Substitutions in a nanobody directed against a DUF3574 protein

The target was a DUF3574 domain-containing protein from Acetobacteraceae, possibly a single domain of it.

Target sequence: MTLARCATLTGLLLAGGCTINAGAPRPAEVVVLPTPCPAGMTERSALTAFFGRNVRQDGREFLRVPEAEWERFRLAHLTPRFPQGSTILDAVGTWQGQALAEPTKVFLVTVPSETAEAALHSLRAAIDTYRRDFQQQSVGILVTKACAAGF

Starting nanobody, numbered sequentially along the chain: QVQLQESGGGLVQAGGSLRLSCAASGSLGKYNVMGWYRQAPGKEREFVATIEQDGNAYYADSVKGRFTISRDNAKNTVYLQMNSLKPEDTAVYYCAVFTLSDDEDGTAEPYWGQGTQVTVSS

The predicted pose of the binder on its target:
């Protein structure tokens, strides 16, 4: 009557609040669905690549890609593929608990999402050249979507 | 400032050949890459080929084996030899030069030509 009626009242009050939850969670459903971009923005894809600059030889790690070599690679293989513009960050990377941080160039480019697959294919070709020319085992890649303006 | 002057475009039958030229004037800096792009009507500008000062050349997949890029460093001129042309190669072709700025750590600056029409009839 007790509990059943409390459940009813709770159901009403909390279901009101709980069904309730239908009202509030609807905006939170944005979690799993693409949302329309705010006015003045469009959906674009960001491609991010992490170019490590060290090599390991005979158990030692040393810089393989100094700034001059990086700039030549960028001018020959990245800039021509993405002439609309890109961003490069100087960073350090660590992995597997290694004490020595690896100098890393982070390359970021934003493209229309409908061209992202072709852009990724082009970026992978540049990455393949980087890996061969500088004896790199891998280059990390992220593809993310975002609402963007100013591009 | 770099100025680019393109030549060699025109109308050609499928299977034919054309050679594009682009002369660059002005200072290209210590380090530069010259290249070609194209844009078909209603499509975005796409990469065709680039060449470094030492002659290393890079091509889009769609043109490998048919197109050859070369450059004459004494004339600051880049060439695109286009063989086995297809109607799909019809586009405005743009010359480009990517240079580092006058400081050694500067960003590469892109310079573009006005474009030359290439039309491949079937």
């Amino acid at each position: 009557m007790t509990l059943a009626r409390c459940a009813t009242l709770t159901g009403l009050l909390l279901a009101g609040g709980c069904t309730i939850n239908a009202g509030a969670p609807r905006p939170a459903e944005v979690v799993v669905l693409p949302t329309p971009c705010p006015a003045g923005m469009t959906e674009r894809s960001a491609l991010t690549a992490f170019f490590g600059r060290n090599v390991r030889q005979d158990g030692r790690e040393f810089l393989r890609v100094p700034e001059a070599e990086w700039e030549r690679f960028r001018l020959a293989h990245l800039t021509p593929r993405f002439p609309q513009g890109s961003t490069i960050l100087d960073a350090v990377g660590t992995w597997q608990g290694q004490a020595l941080a690896e100098p890393t160039k982070v390359f970021l480019v934003t493209v229309p999402s409908e061209t992202a697959e072709a852009a990724l294919h082009s970026l992978r070709a540049a990455i393949d050249t980087y890996r061969r020319d500088f004896q790199q085992q891998s280059v990390g890649i992220l593809v993310t979507k975002a609402c963007a303006a100013g591009f | 400032q770099v100025q680019l002057q393109e030549s060699g475009g025109g109308l050609v039958q499928a299977g034919g050949s054309l050679r594009l030229s682009c002369a660059a004037s002005g200072s290209l800096g210590k380090y530069n890459v010259m290249g070609w792009y194209r844009q078909a009507p209603g499509k975005e500008r796409e990469f065709v080929a680039t060449i470094e000062q030492d002659g290393n050349a890079y091509y889009a997949d769609s043109v490998k084996g048919r197109f050859t890029i070369s450059r004459d460093n004494a004339k600051n001129t880049v060439y695109l030899q286009m063989n086995s042309l297809k109607p799909e190669d019809t586009a405005v072709y743009y010359c480009a030069v990517f240079t580092l700025s006058d400081d050694e750590d500067g960003t590469a600056e892109p310079y573009w030509g006005q474009g030359t029409q290439v039309t491949v009839s079937s």

All structures and effects described here were computed, and none was measured in the laboratory.

The first mutant carried T50S in CDR2, where the threonine lay against target P80. It was predicted to bind worse than the starting design, which remained the parent. No reliable binding mode emerged, perhaps because serine lacks the methyl group that helped cover the proline ring.

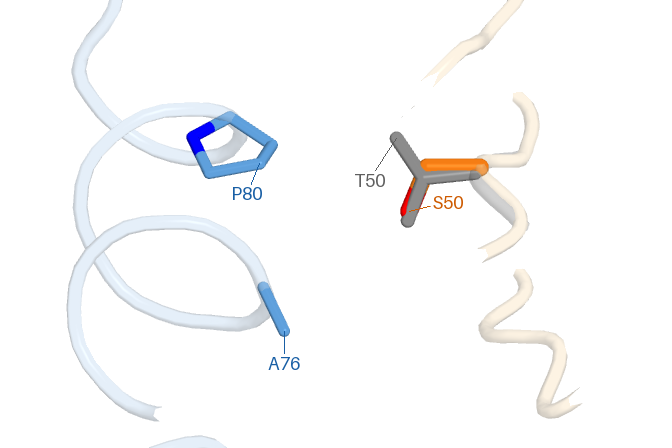
T50S beside target A76 and P80, overlaid on the parent's pose, with the old side chain gray, the new one orange and target residues blue. In every panel, a dashed line is a polar contact in that particular model; only those that persist from model to model count as bonds in the text.

Y31F and V33G altered CDR1, where Y31 rested on target R72 and L75, and V33 on target L75 and A76. The calculation disfavored the pair, and it was dropped. The binder could not be placed with confidence. Glycine plausibly left a hydrophobic patch uncovered, although the two effects were not separated.

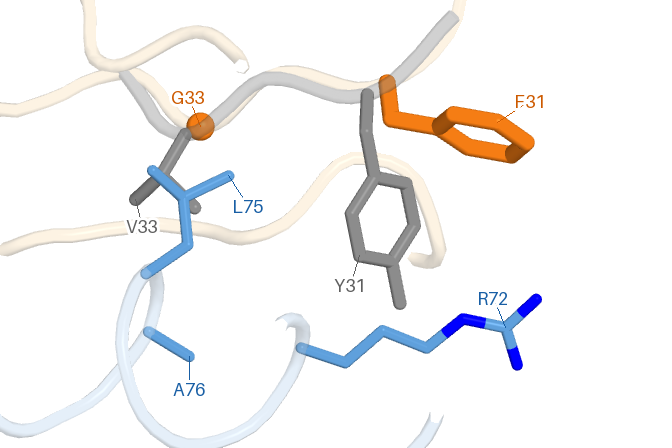
Y31F and V33G on the parent's pose, with target R72, L75 and A76.

Y31F was then combined with T50S, changing the contacts with target R72 and L75 and with target P80, respectively. This mutant was predicted to stabilize the complex and became the parent. F31 stayed on R72, S50 only grazed target A76 and P80, and framework F47 came to rest on P80. Since T50S alone had been disfavored, removing the tyrosine hydroxyl appeared to help, at least alongside serine.

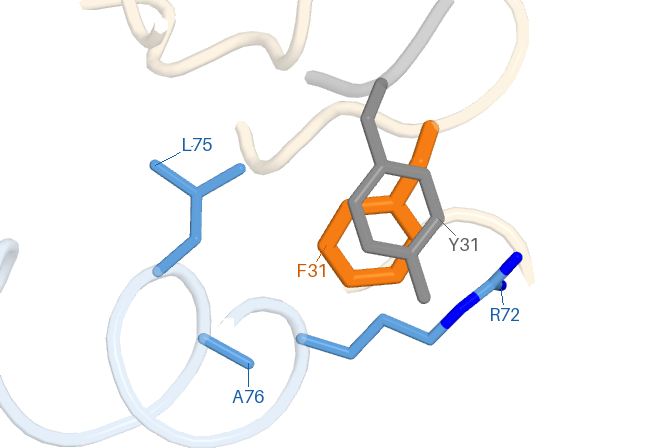
Y31F with target R72, L75 and A76.

In CDR3, F98H replaced a ring that lay across target L75, T79 and P80. Predicted binding was far worse, and the parent was kept. No dependable pose was found. The smaller, more polar imidazole may have covered this largely nonpolar surface poorly in the loop as it then stood.

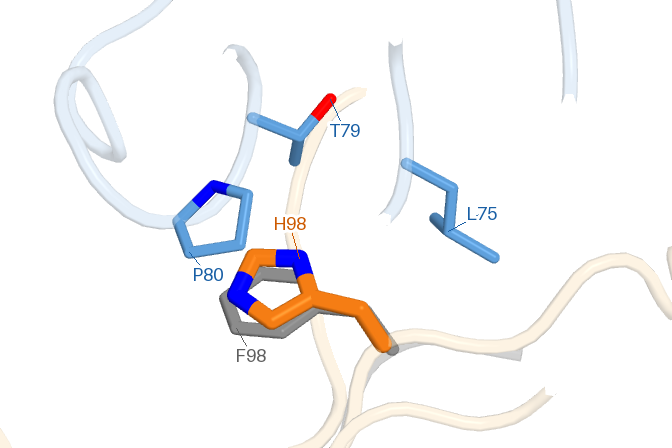
F98H on the parent's pose, with target L75, T79 and P80.

E104D and G106S changed two CDR3 residues that made no lasting contact with the target. The mutant was disfavored by the calculation and set aside. Its pose was uncertain, and the contacts offered no explanation.

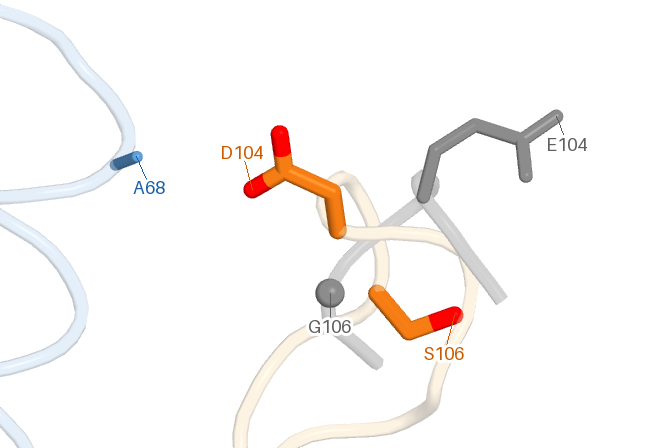
G106S and E104D near target A68.

P110S, later in CDR3, also affected a residue without a persistent target contact. It was predicted to improve binding and was carried forward. The serine formed no steady contact either, so any benefit was presumably indirect, perhaps through a less constrained backbone.

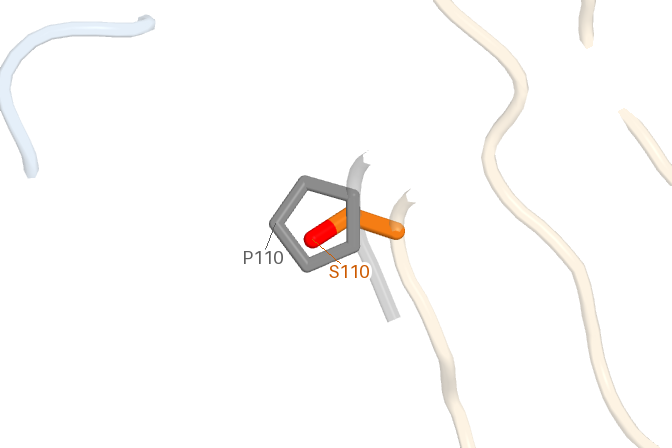
P110S, with no target residue near enough to be drawn.

The next mutant combined F98H, T99I and G106F in CDR3. F98 covered target L75, T79 and P80, T99 brushed L75, and G106 had no regular partner. Together the substitutions were predicted to stabilize the complex, and all three entered the parent. H98 retained L75 and T79, I99 still only brushed L75, and F106 reached target E67, A68 and E71. Binder S50 settled onto P80, while framework Y37 lost its hydrogen bond to the P80 backbone. The added helix contact may have offset a cost of histidine, or the altered loop may have suited it better; no substitution could be credited alone.

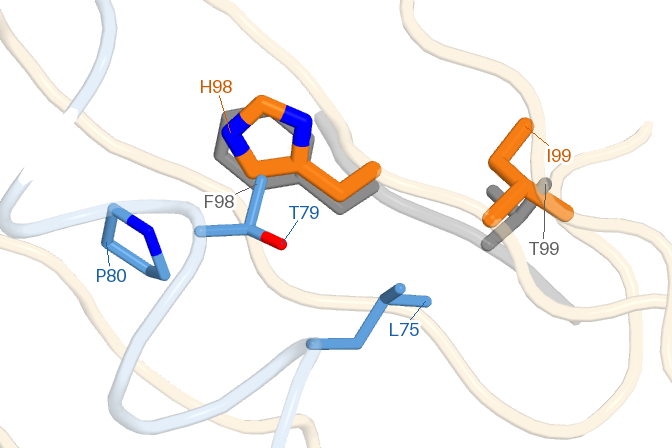
F98H and T99I with target L75, T79 and P80.

F31M and S50K replaced the ring on target R72 and the small residue on target P80. The calculation strongly disfavored this mutant, which was discarded. It gave no credible pose. A long, charged lysine probably fitted poorly against the proline, though loss of the aromatic ring could also have contributed.

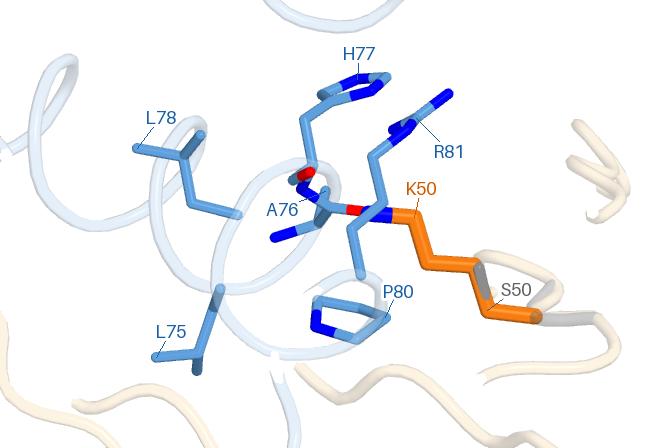
S50K on the parent's pose, with target L75, A76, H77, L78, P80 and R81.

Y58Q was paired with F106T. In CDR2, Y58 packed against and hydrogen-bonded to target H77, while F106 lay on target E67, A68 and E71. The mutant was predicted to bind better and became the parent. Q58 stayed against H77 and formed a hydrogen bond to target R81, whereas T106 kept only E71. Framework E44 lost a salt bridge to target R44 and a contact with target P112. The flexible amide may have suited the arginine, and threonine the acidic end of the helix, but their contributions were not resolved.

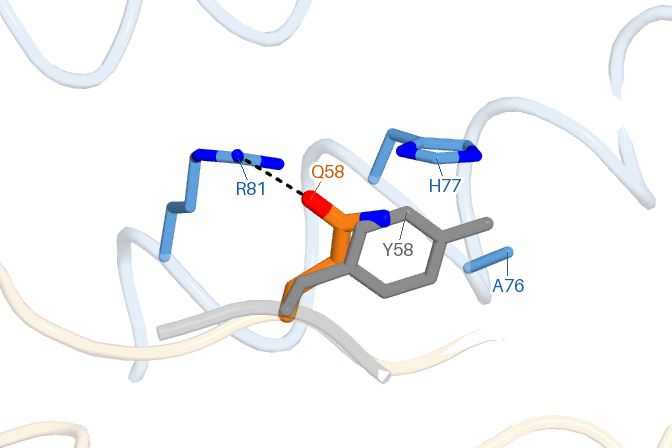
Y58Q with target A76, H77 and R81.

V33I enlarged the residue on target L75 and A76, and the accompanying H98F restored phenylalanine where histidine touched target T79. A large destabilization was predicted, so neither was retained. I33 kept the valine's partners, F98 added L75, and binder Y37 regained its hydrogen bond to target P80, but binder A108 left L75. The contacts did not readily explain so large an effect, although two bigger side chains might have crowded the leucine.

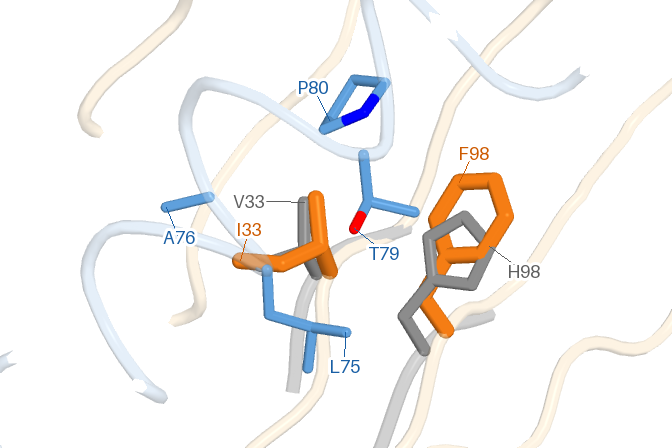
V33I and H98F with target L75, A76, T79 and P80.

E52D, Q58R and L100A were introduced together. E52 in CDR2 touched target A76, Q58 engaged target H77 and R81, and L100 in CDR3 lay on target E71 and L75. The mutant was predicted to bind much worse and was abandoned. With no trustworthy pose, the cause remained open: arginine might have repelled R81, and either shortened side chain might have lost its packing.

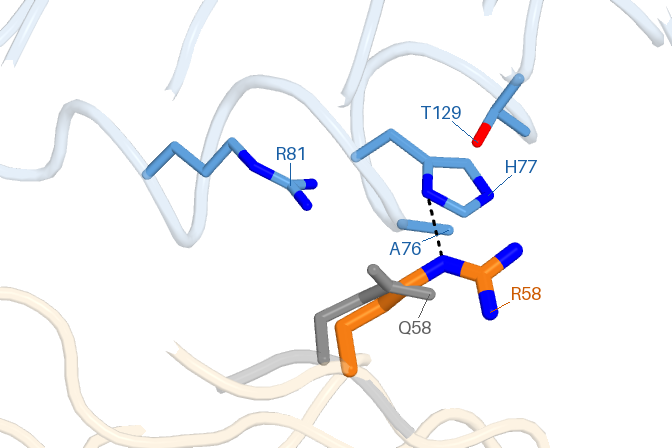
Q58R with target A76, H77, R81 and T129.

F31H and V33P returned to CDR1, where F31 now covered target R72 and L75, and V33 covered target L75 and A76. These substitutions were heavily disfavored by the calculation, leaving the parent unchanged. The binder found no well-defined position. Histidine would have made the contact more polar, and proline could have distorted the backbone.

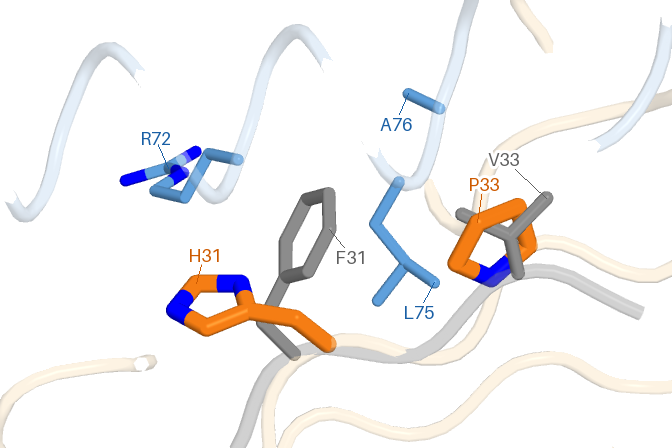
V33P and F31H with target R72, L75 and A76.

F31R alone changed the same ring on target R72 and L75. It was predicted to destabilize the complex and was not kept. R31 still lay against R72 but no longer reached L75, and the neighboring positive charges probably repelled each other. Binder Q58 lost its hydrogen bond to target R81, and binder A108 its contact with L75. Gains by binder Y37 and H98 at target P80, and by framework W112 at target P83, evidently did not compensate.

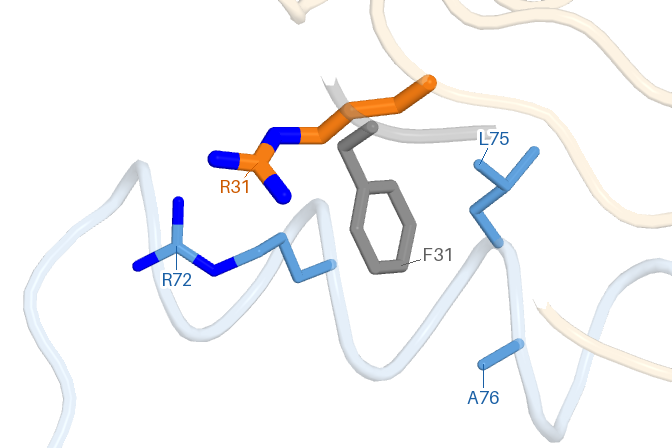
F31R with target R72, L75 and A76.

E52L put a hydrophobic side chain in place of the glutamate that rested on target A76. The calculation predicted much worse binding, and glutamate was retained. The binder shifted, L52 had no stable partner, and binder Q58 came away from target H77. Glutamate may have helped set the orientation through its shape or charge, although its contact with alanine did not show how.

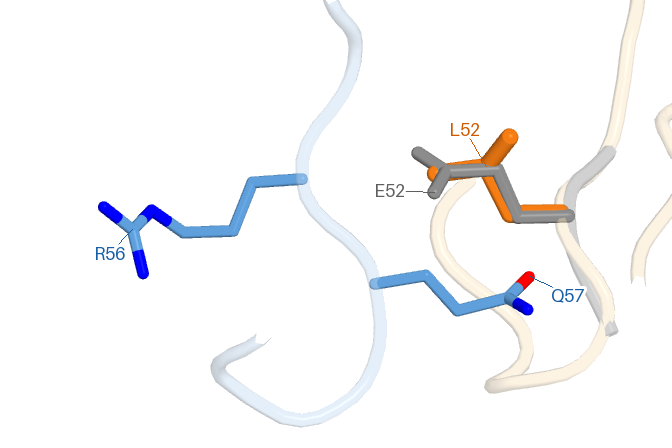
E52L with target R56 and Q57, the parent binder being overlaid on the mutant's pose.

Another mutant joined two reversions, F31Y and H98F, to N56S in CDR2. F31 lay on target R72 and L75, H98 on target T79, and N56 skimmed target H77. The combination was disfavored and went no further. Y31 kept both partners, S56 had none, and F98 spread over L75, T79 and P80 of the target. Binder Y37 recovered its hydrogen bond to P80 and binder W112 met target P83, but binder A108 again left L75. Restoring the early contacts may thus have come at the expense of the newer CDR3 arrangement.

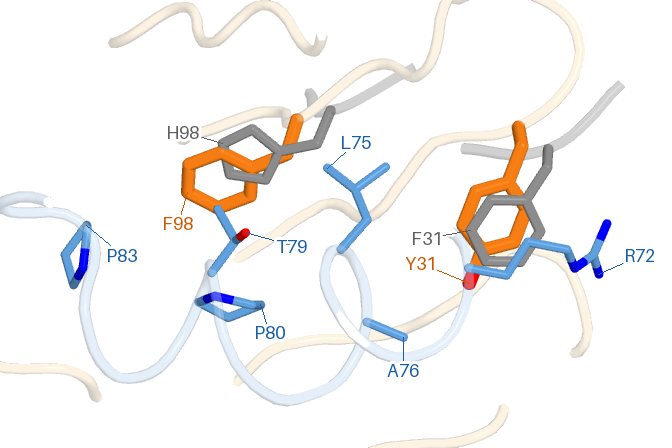
H98F and F31Y with target R72, L75, A76, T79, P80 and P83.

E52Q, L100E and T106I altered the residue on target A76, the leucine on target E71 and L75, and the threonine on target E71, respectively. They were predicted to destabilize the complex severely and were discarded. No convincing pose was obtained. A glutamate beside E71 was a likely source of repulsion, but the other substitutions could have shared responsibility.

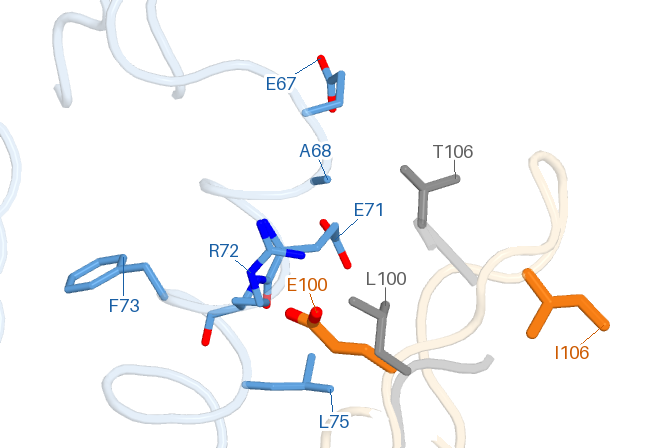
T106I and L100E on the parent's pose, with target E67, A68, E71, R72, F73 and L75.

V33W and T106Y placed large aromatic residues where valine met target L75 and A76 and threonine met target E71. This mutant was predicted to bind far worse, and the parent stood. Its placement was unreliable. Because position 106 had earlier accommodated phenylalanine, crowding by tryptophan seemed the more probable cause.

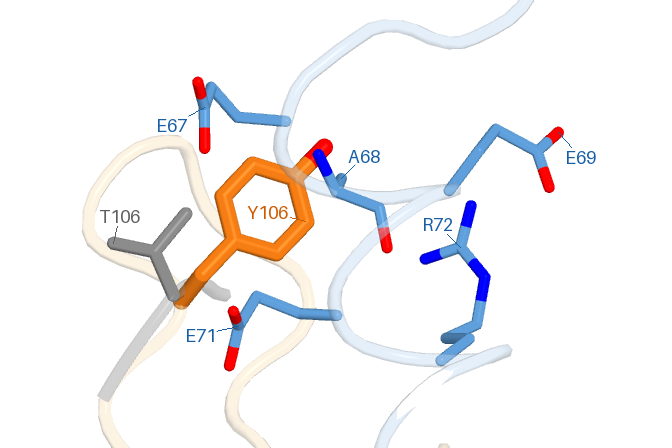
T106Y on the parent's pose, with target E67, A68, E69, E71 and R72.

The best design overall was therefore the parent established by Y58Q and F106T. It differed from the start by Y31F, T50S, Y58Q, F98H, T99I, G106T and P110S, and was predicted to bind far better, with moderate confidence in the modelled interface.

Final sequence: QVQLQESGGGLVQAGGSLRLSCAASGSLGKFNVMGWYRQAPGKEREFVASIEQDGNAQYADSVKGRFTISRDNAKNTVYLQMNSLKPEDTAVYYCAVHILSDDEDTTAESYWGQGTQVTVSS

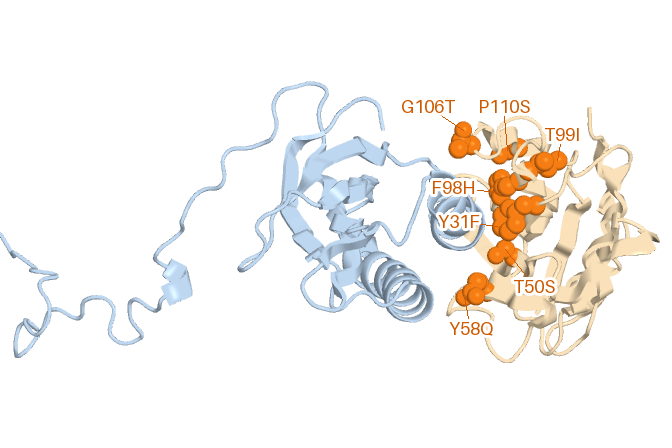
The whole final complex, with the target pale blue, the binder pale orange and side chains that differ from the start shown as orange spheres.

Taken together, the predictions favored close, largely nonpolar coverage of the target's helical surface from E71 to R81. Target L75 was central, surrounded by binder F31, V33, L100 and A108. Phenylalanine was preferred at binder position 31, against target R72, and every mutant that replaced the compact V33 or the hydrophobic L100 was disfavored, though always with other substitutions present. Target P80 was covered by the framework aromatics Y37 and F47 and the small S50. At the edges, the calculations favored a binder with glutamate at 52 on target A76, glutamine at 58 between target H77 and R81, and threonine at 106 on target E71. Serine at 110 helped without a steady contact, whereas S50 and H98, the latter on target T79, were favored only in combination with other changes.

The predictions argued against positive charge facing target R72 and against leucine at binder position 52. Less directly, they also argued against like charges beside target R81 or E71, lysine at binder position 50, and glycine, proline or added bulk at binder position 33. Recovering the hydrogen bond from binder Y37 to target P80 was not enough for better predicted binding, as each mutant that regained it also lost the contact between binder A108 and target L75 and was disfavored.